# Fitting an antibody Fv to a FecR C-terminal domain

A surface that mixes carboxylates with exposed hydrocarbon poses a chemical problem. Covering the nonpolar parts is favorable, but covering a charge strips away water that the binder must replace. The target here, a FecR C-terminal domain-containing protein from Pseudomonadota, presented such a surface: a helix bearing glutamates and leucines, bordered by strands and loops. All structures were computer models, and every binding outcome was predicted from them rather than measured.

Target sequence: MLAFDGETLNEAIAQVSQQTGWRFELADPALGDMRVGGYVHADPEAFIELMSLSLDLEARREGDRRVILSRRS

Starting Fv: VH: EVQLLESGGGLVQPGGSLRLSCAASGFTLSDYSMMWVRQAPGKGLEWVSGIYSLSGSTVYADSVKGRFTISRDNSKNTLYLQMNSLRAEDTAVYYCAYYFLGKSSNSLIAIWGQGTMVTVSS VL: DIQMTQSPSTLSASVGDRVTITCRASQSIFLVLAWYQQKPGKAPKLLIYKADTLQSGVPSRFSGSGSGTEFTLTISSLQPDDFATYYCQQILFVRTFGQGTKVEIK

Computed backbone of the complex, before any changes:
Amino acid sequence: MLAFDGETLNEAIAQVSQQTGWRFELADPALGDMRVGGYVHADPEAFIELMSLSLDLEARREGDRRVILSRRS
Amino acid sequence: EVQLLESGGGLVQPGGSLRLSCAASGFTLSDYSMMWVRQAPGKGLEWVSGIYSLSGSTVYADSVKGRFTISRDNSKNTLYLQMNSLRAEDTAVYYCAYYFLGKSSNSLIAIWGQGTMVTVSS
Amino acid sequence: DIQMTQSPSTLSASVGDRVTITCRASQSIFLVLAWYQQKPGKAPKLLIYKADTLQSGVPSRFSGSGSGTEFTLTISSLQPDDFATYYCQQILFVRTFGQGTKVEIK
């Protein structure tokens, strides 16, 4: 399980990438300062769900084990 | 039409095994994270197990870890729950379900099957 | 695991009443909470997700609020179709349910 309690999105991405081996990138670097909260399984899809449900981000898979996060259109 | 149809329930003795099936139609099951949820007679809902679509990782409630195995067969568009070492406490209606986020930030679609009854009794 | 505790367990109400059901998480789940309605012999129906977002096709008399550990489902004016059992759920993976609140006719 991963627990977030106000970490920045950059910090959360670093933790998720270390635990899952998936790479998460931000379409807009300014997103990196958003604050993250939640409890999730250490899984890339669980993190994508958290980003979508809590921060209103969308995810696009690019190649093998790589995800780009952007603002939802 | 999107549908989930559970089957494989029945009466079994404690210590026995059953395999539940959840046949999906109208969508590709492997594109979505899937879960099993159960409800004991007259009781509330209890999440049992899930499988992630991207990683294929499986997660279980503590009450069933080591006894139940979730899996899927993409060629049959079917989700399974293998239940071993069954106990009286496992008596419940078992639902399969999934949800996904739509393109719009205001869309969450949650789909449930009709359920299949498992009775564990001596 | 995160435990979800609902109150009350049973609630008696009349048509037209304002009904409030609460759900408490043992740890912060921020906004990642859903509310379901279930009638006997039927699968649950999603009402609200992200704590306050109404699912398409759900009447506007239903509303949700809260964040962190405390969440509320409100029915502003109870209708005959609303007599059912309601469940909260933490909706990220390991998706724990509350024990349910039965809303009965007085």
């Amino acid at each position: 399980m991963l627990a977030f309690d106000g970490e920045t999105l950059n910090e959360a991405i670093a933790q998720v990438s270390q635990q899952t081996g998936w790479r998460f990138e931000l379409a807009d670097p300014a997103l990196g300062d958003m604050r993250v909260g939640g409890y999730v399984h250490a899984d890339p899809e669980a993190f994508i769900e958290l980003m979508s449900l809590s921060l209103d981000l969308e995810a696009r898979r690019e190649g093998d084990r790589r995800v780009i996060l952007s603002r939802r259109s | 039409e999107v549908q989930l149809l559970e089957s494989g329930g029945g009466l079994v003795q404690p210590g026995g095994s059953l395999r539940l099936s959840c046949a999906a139609s109208g969508f590709t099951l492997s594109d979505y994270s899937m879960m099993w949820v159960r409800q004991a007679p007259g009781k509330g809902l209890e999440w049992v197990s899930g499988i992630y679509s991207l990683s294929g990782s499986t997660v279980y409630a503590d009450s069933v870890k080591g006894r139940f195995t979730i899996s899927r067969d993409n060629s049959k568009n079917t989700l399974y729950l293998q239940m071993n070492s069954l106990r009286a406490e496992d008596t419940a209606v078992y639902y399969c379900a999934y949800y996904f986020l739509g393109k719009s930030s205001n869309s969450l679609i949650a789909i449930w099957g009709q359920g299949t009854m498992v009775t564990v009794s001596s | 695991d995160i435990q979800m505790t609902q109150s009350p367990s049973t609630l008696s109400a009349s048509v037209g009443d304002r009904v409030t059901i609460t759900c408490r998480a043992s740890q912060s789940i921020f906004l990642v909470l859903a509310w379901y309605q279930q009638k006997p012999g039927k699968a649950p129906k999603l009402l609200i997700y992200k704590a306050d977002t109404l699912q398409s096709g759900v009447p506007s008399r239903f509303s949700g609020s809260g964040s962190g550990t405390e969440f509320t489902l409100t029915i502003s004016s109870l209708q005959p179709d609303d007599f059912a059992t309601y469940y909260c759920q933490q909706i990220l993976f390991v998706r724990t349910f509350g024990q349910g609140t039965k809303v009965e006719i007085k």

Binder residues are marked HC (heavy chain) or LC (light chain) and numbered sequentially along each chain; unmarked residues belong to the target. In the starting model, CDR-H2 gathered around E45 on the helix, LC R95 paired with E49, and both chains touched L53. Each candidate was compared with the parent sequence, meaning the best design up to that point.

## Candidate 1

HC S33N in CDR-H1, HC L54W in CDR-H2 and LC L92Q in CDR-L3 together gave a predicted gain. The HC leucine had rested on W22 and E45. Tryptophan kept those contacts and spread onto I48, A59, R60, R61 and V67, a patch plausibly suited to a broad ring. Meanwhile, HC N33 lacked the serine's hydrogen bond to E45, and LC Q92 gave up the leucine's packing on V40, E49 and L50.

The pose also shifted, with HC S55 gaining hydrogen bonds to E45 and HC S57 to D43, so no single swap could take the credit. All three entered the parent sequence.

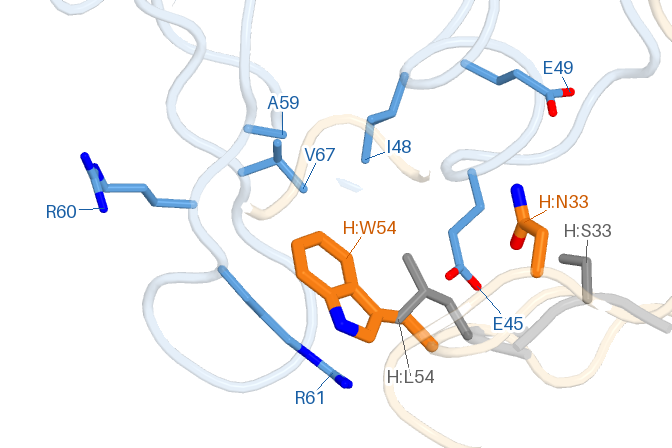
HC L54W and HC S33N are shown near E45, I48, E49 and R61, with old side chains gray, new ones orange and target residues blue. Each close-up shows one of several predicted models, with close polar atoms joined by dashes; the description keeps to bonds found in a majority of the models.

## Candidate 2

With HC N33S and HC W54Q, the design was expected to be a much weaker binder. It could not be placed reliably on the target. HC N33 had only grazed E45 and E49, and serine there had been compatible with the starting pose. The likelier cause was therefore the loss of the ring lying across W22, I48 and V67. Both swaps were dropped.

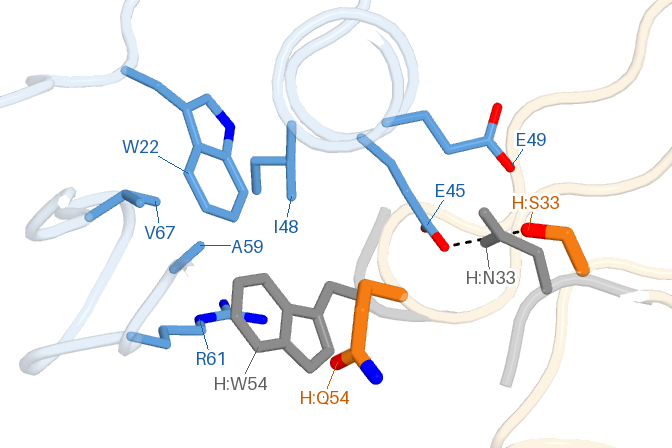
HC W54Q and HC N33S are shown with W22, E45, I48, E49 and V67.

## Candidate 3

A large predicted loss followed HC N33D and LC Q92E, and the parent sequence stood. The amides had lain lightly against the target, HC N33 by E45 and E49 and LC Q92 by the G38–V40 strand. Both became acids, and the model settled on no trustworthy arrangement. Repulsion between HC D33 and the two helix glutamates was a reasonable, though untested, explanation.

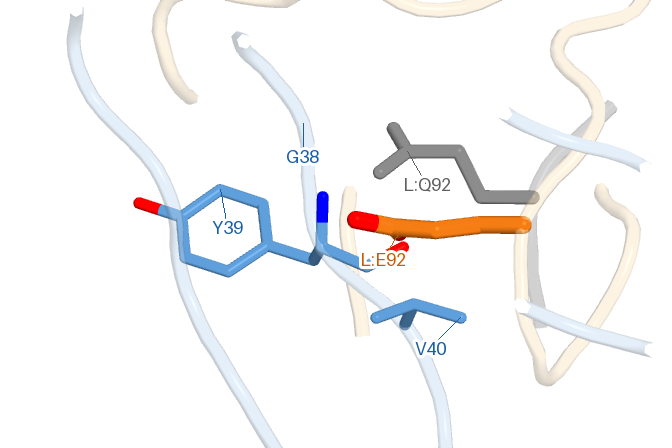
LC Q92E is laid onto the earlier design's pose beside G38, Y39 and V40.

## Candidate 4

HC S53T in CDR-H2, HC S104G in CDR-H3 and LC R95P in CDR-L3 produced a large predicted loss and were discarded. In the parent, HC S53 bonded to E45 through its backbone, HC S104 brushed E58, and LC R95 formed a salt bridge with E49. Proline could not supply that charge and may have distorted the loop. With no dependable pose, however, the three effects could not be separated.

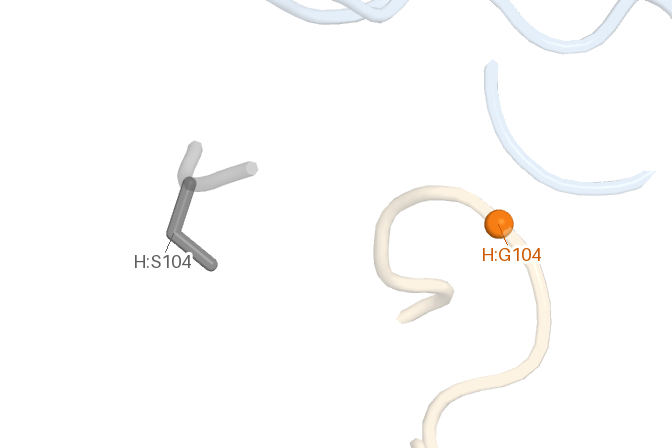
HC S104G is laid onto the earlier design's pose, with no target residue close enough to draw.

## Candidate 5

The design carrying HC S55T in CDR-H2 and HC L101F in CDR-H3 was expected to be a stronger binder. Threonine preserved the serine's hydrogen bonds to D43 and E45 while adding contact with W22. Where leucine had scarcely reached I48 and E49, phenylalanine lay against S52 and L53. LC K50 also came to rest against D56. Both swaps apparently covered more surface without sacrificing polar partners, and both were carried forward.

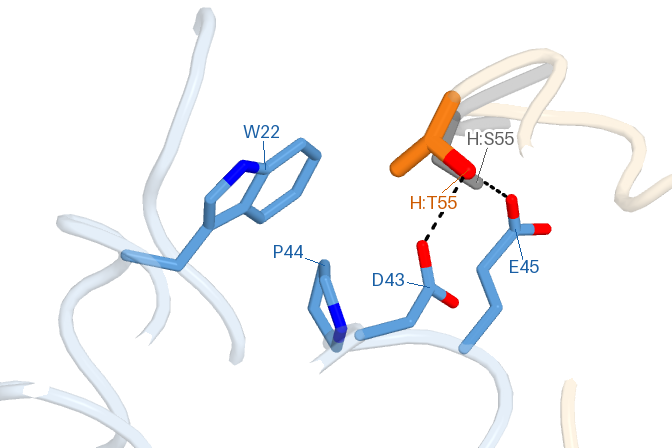
HC S55T is shown among W22, D43, P44 and E45.

## Candidate 6

HC S57N in CDR-H2 and HC K103W in CDR-H3 brought a predicted loss. Asparagine retained the serine's hydrogen bond to D43, and neither lysine nor tryptophan at HC 103 touched the target consistently. The visible cost lay elsewhere: HC Y52 lost a hydrogen bond to E49, and HC T55 lost its bonds to E45. CDR-H2 may have been nudged out of place, although by which swap was unclear. Neither was kept.

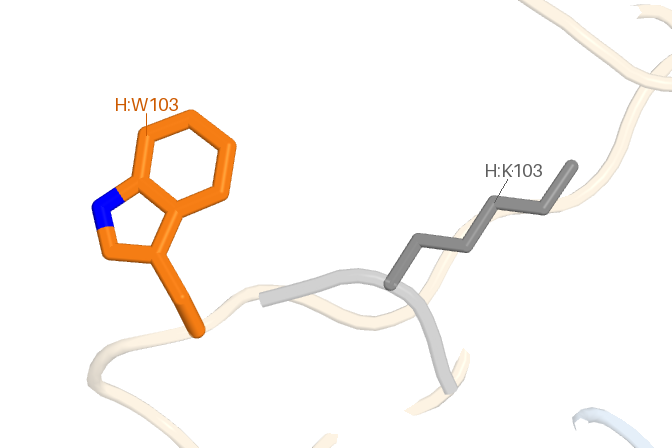
HC K103W is shown with the old binder laid onto the new pose and no target residue within drawing range.

## Candidate 7

Combining HC W54N with HC K103W led to a large predicted loss, so the parent sequence was unchanged. No credible complex emerged. HC K103W had still allowed one in candidate 6, which pointed toward HC W54N. Like glutamine before it, a small polar amide probably could not replace the ring's packing on W22, E45, I48 and R61.

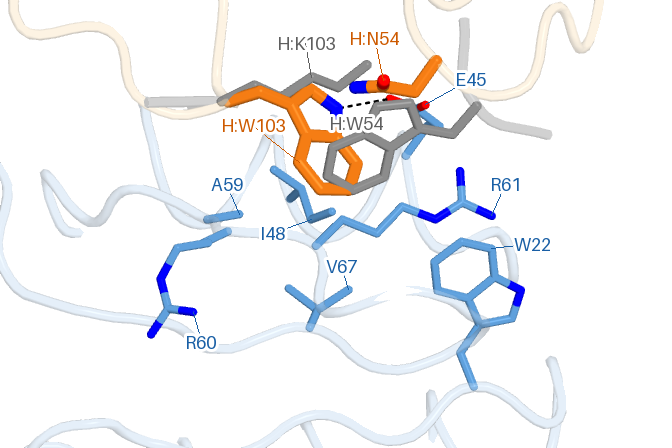
HC W54N and HC K103W are shown with target residues including W22, E45, I48 and R61.

## Candidate 8

HC S105V in CDR-H3 and LC I91Y in CDR-L3 were expected to make a far weaker binder and were set aside. HC S105 had only skimmed R72 and S73, whereas LC I91 sat against L53. Tyrosine may have been too bulky for that spot, but the variant's placement was too uncertain to confirm crowding or to clear the valine.

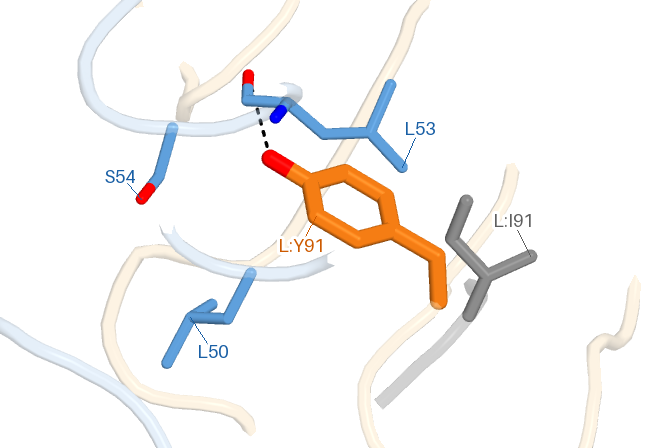
LC I91Y is shown beside L50, L53 and S54.

## Candidate 9

A predicted gain came from HC S53R in CDR-H2 and LC F93L in CDR-L3. Arginine replaced the serine's hydrogen bonds to E45 with a salt bridge, a natural match for an acidic helix. LC F93 had packed on M1 and H41 and made a backbone hydrogen bond with Y39. Leucine lost that bond but packed on Y39 and V40 as well. Y39 also gained packing from LC F30 while losing it from LC Q92. Either swap could have helped, and both joined the parent sequence.

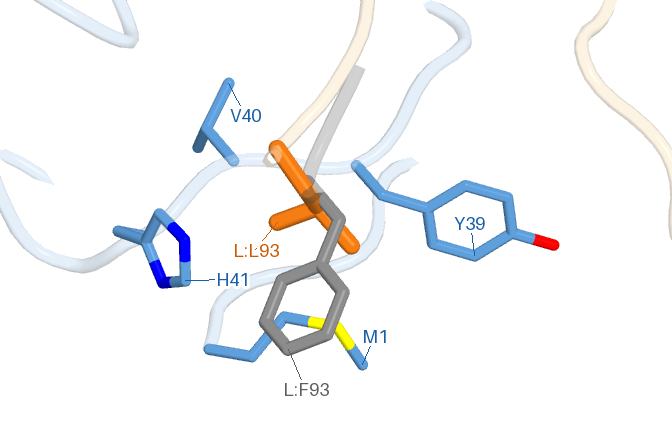
LC F93L is shown with M1, Y39, V40 and H41.

## Candidate 10

HC F101Y with LC Q92E gave a predicted loss, and neither was retained. Phenylalanine had contacted S52, L53 and R72, but tyrosine kept only R72. LC E92 preserved the glutamine's hydrogen bond to the Y39 backbone and added packing on Y39 and L50, while LC F30 and LC L93 slipped off Y39. Lost nonpolar contact may have outweighed the additions. Since LC E92 allowed a pose here, HC N33D became the stronger suspect in candidate 3, though the parents differed.

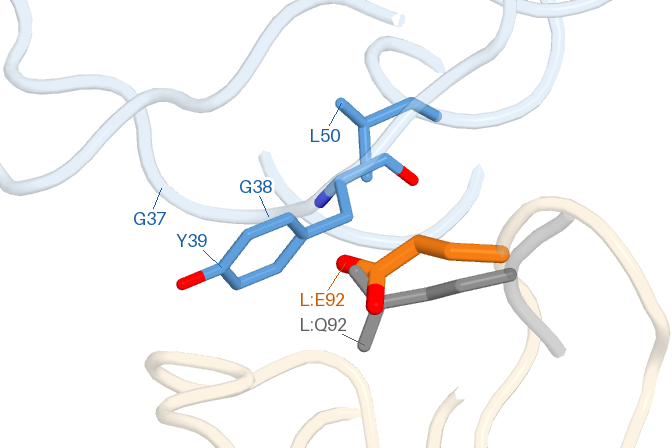
LC Q92E is shown beside G37, G38, Y39 and L50.

## Candidate 11

LC V94N and LC R95K, both in CDR-L3, left predicted binding essentially unchanged. Lysine maintained the arginine's salt bridge with E49, suggesting that either cation could serve. Asparagine just reached H41, where valine had made no lasting contact. HC Y52 picked up packing on D43 but lost its hydrogen bond to E49. The parent sequence stayed in place.

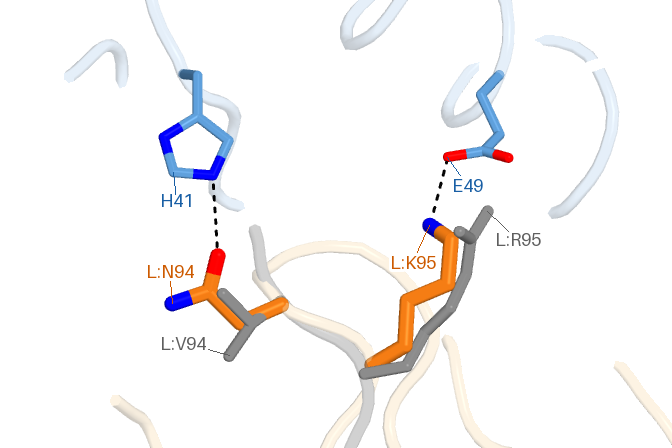
LC R95K and LC V94N are shown with H41 and E49.

## Candidate 12

Pairing LC T53K in CDR-L2 with LC R95K yielded a predicted gain, and both were adopted. LC K95 again bridged to E49, while LC 53 stayed clear of the target before and after. Elsewhere, LC Q27 gained a hydrogen bond to Y39 and LC Q92 packed on L50. Extra positive charge near an acidic surface might have helped, but the swapped residues' own contacts did not explain the result.

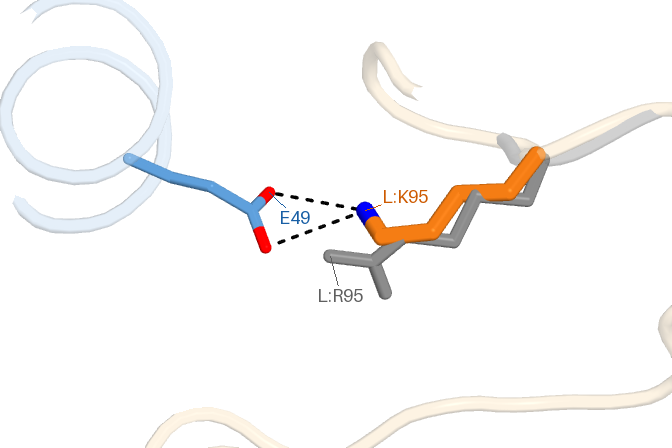
LC R95K is shown opposite E49.

## Candidate 13

HC T55D and HC V59I, both in CDR-H2, caused a large predicted loss and went no further. Threonine had hydrogen-bonded to D43 and E45 and packed on W22 and P44, whereas valine had hardly met H41. An aspartate between two target carboxylates would probably be repelled, though the lack of a reliable pose left this an inference.

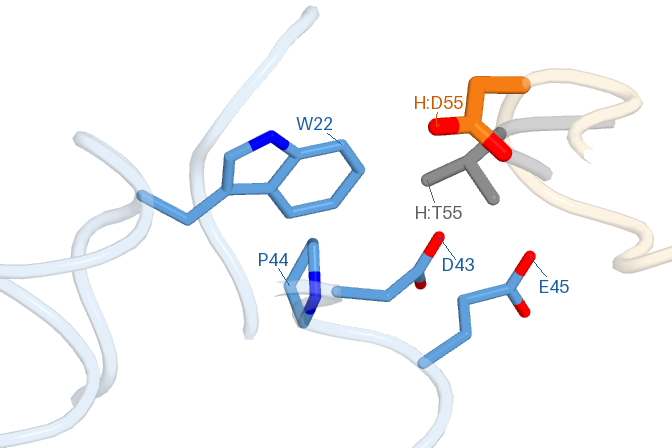
HC T55D is laid onto the earlier design's pose among W22, D43, P44 and E45.

## Candidate 14

With HC G56K in CDR-H2 and HC Y99F in CDR-H3, the model predicted a much weaker binder. HC Y99 had donated a hydrogen bond to E49 and packed on E49 and L53. Phenylalanine, lacking the hydroxyl, held no stable contact. The bonds from HC Y52 to E49 and from LC Y49 to D56 also disappeared.

The hydroxyl may have anchored the ring and compensated for covering E49. HC K56 only grazed E45, as glycine had, but could have strained its loop. Both swaps were dropped.

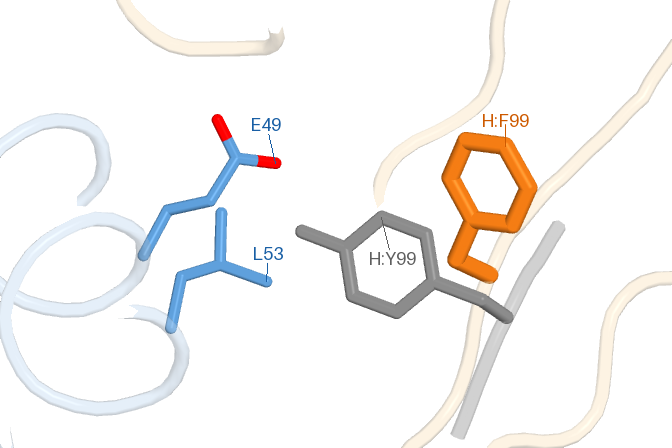
HC Y99F is shown beside E49 and L53.

## Candidate 15

HC T55I and HC V59M in CDR-H2, with LC Y49W in the framework, made no appreciable difference to predicted binding. Isoleucine lost the threonine's side-chain hydrogen bonds but kept its packing on W22 and E45 and its backbone bond to E45. Methionine lost the valine's faint contact with H41, and LC W49 traded a hydrogen bond to D56 for packing on L53.

The HC R53 salt bridge vanished, while HC W54 gained contact with V67 and HC G56 a backbone bond to E45. The exchanges seemed to cancel, and the parent sequence was retained.

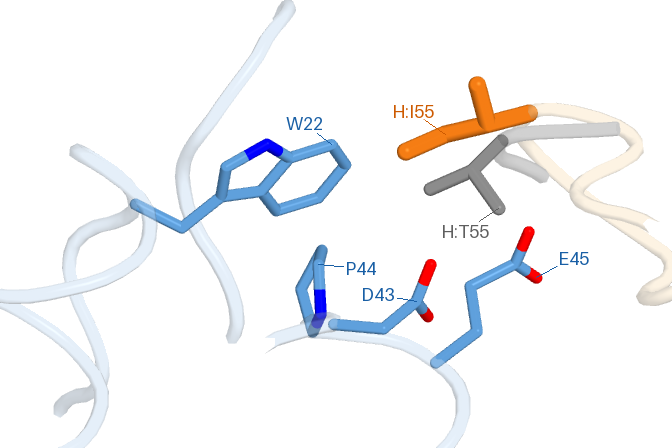
HC T55I is shown with W22, D43, P44 and E45.

## Candidate 16

LC I91L and LC L93G in CDR-L3 were expected to give a stronger binder, and both were kept. Leucine at LC 91 packed on L53 as isoleucine had. Glycine surrendered the packing of LC 93 on Y39 and H41, only brushing V40 and E49. LC V32 gained contact with L53 and HC Y52 with E49, although the HC R53 salt bridge and the HC T55 bond to D43 were lost. A more flexible loop may have seated the Fv better on the helix, but the contacts alone did not account for the gain.

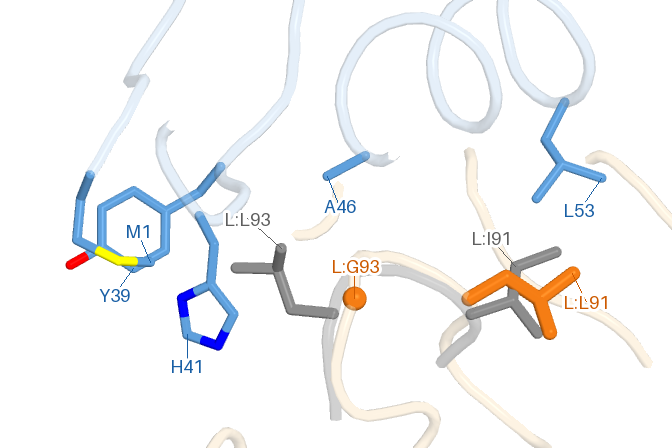
LC L93G and LC I91L are shown with M1, Y39, H41, A46 and L53.

## What the predictions favor at this site

Candidate 16 was the best design overall. It had a confidently modelled interface and was expected to be a much stronger binder than the starting Fv.

Final Fv: VH: EVQLLESGGGLVQPGGSLRLSCAASGFTLSDYNMMWVRQAPGKGLEWVSGIYRWTGSTVYADSVKGRFTISRDNSKNTLYLQMNSLRAEDTAVYYCAYYFFGKSSNSLIAIWGQGTMVTVSS VL: DIQMTQSPSTLSASVGDRVTITCRASQSIFLVLAWYQQKPGKAPKLLIYKADKLQSGVPSRFSGSGSGTEFTLTISSLQPDDFATYYCQQLQGVKTFGQGTKVEIK

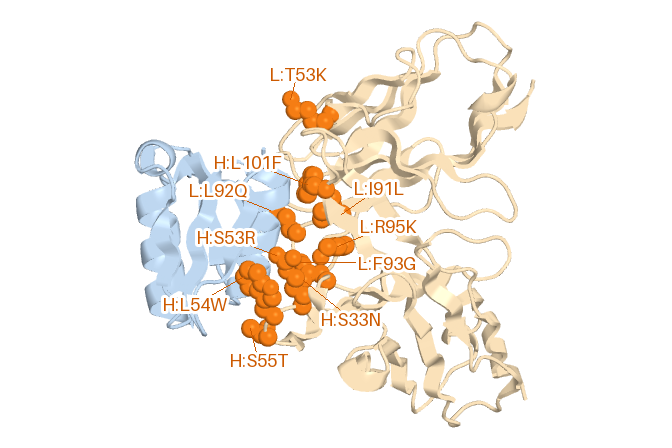
The whole final complex is shown with the target pale blue, the binder pale orange and side chains that differ from the start as orange spheres.

Because swaps came in groups, these preferences are inferences. The predictions favored tryptophan at HC 54, spanning W22, I48 and the A59–R61 strand. Around E45 they favored backbone hydrogen bonds from HC 53–55 and an uncharged side chain at HC 55, either threonine or isoleucine. The HC R53 salt bridge appeared dispensable.

E49 was best served by hydroxyls from HC Y52 and HC Y99 and a cation at LC 95. L53 suited a nonpolar surround of HC F101, LC V32 and an aliphatic residue at LC 91. At the edges, LC F30 and LC Q92 covered the G37–Y39 strand, HC S57 bonded to D43, and LC K50 paired with D56.

The predictions disfavored designs with acids at HC 33 or HC 55, small amides at HC 54, tyrosine at LC 91 or HC 101, proline at LC 95, or no hydroxyl at HC 99. Overall, they favored close nonpolar packing, with a hydrogen-bond donor or a cation for each carboxylate the binder covered.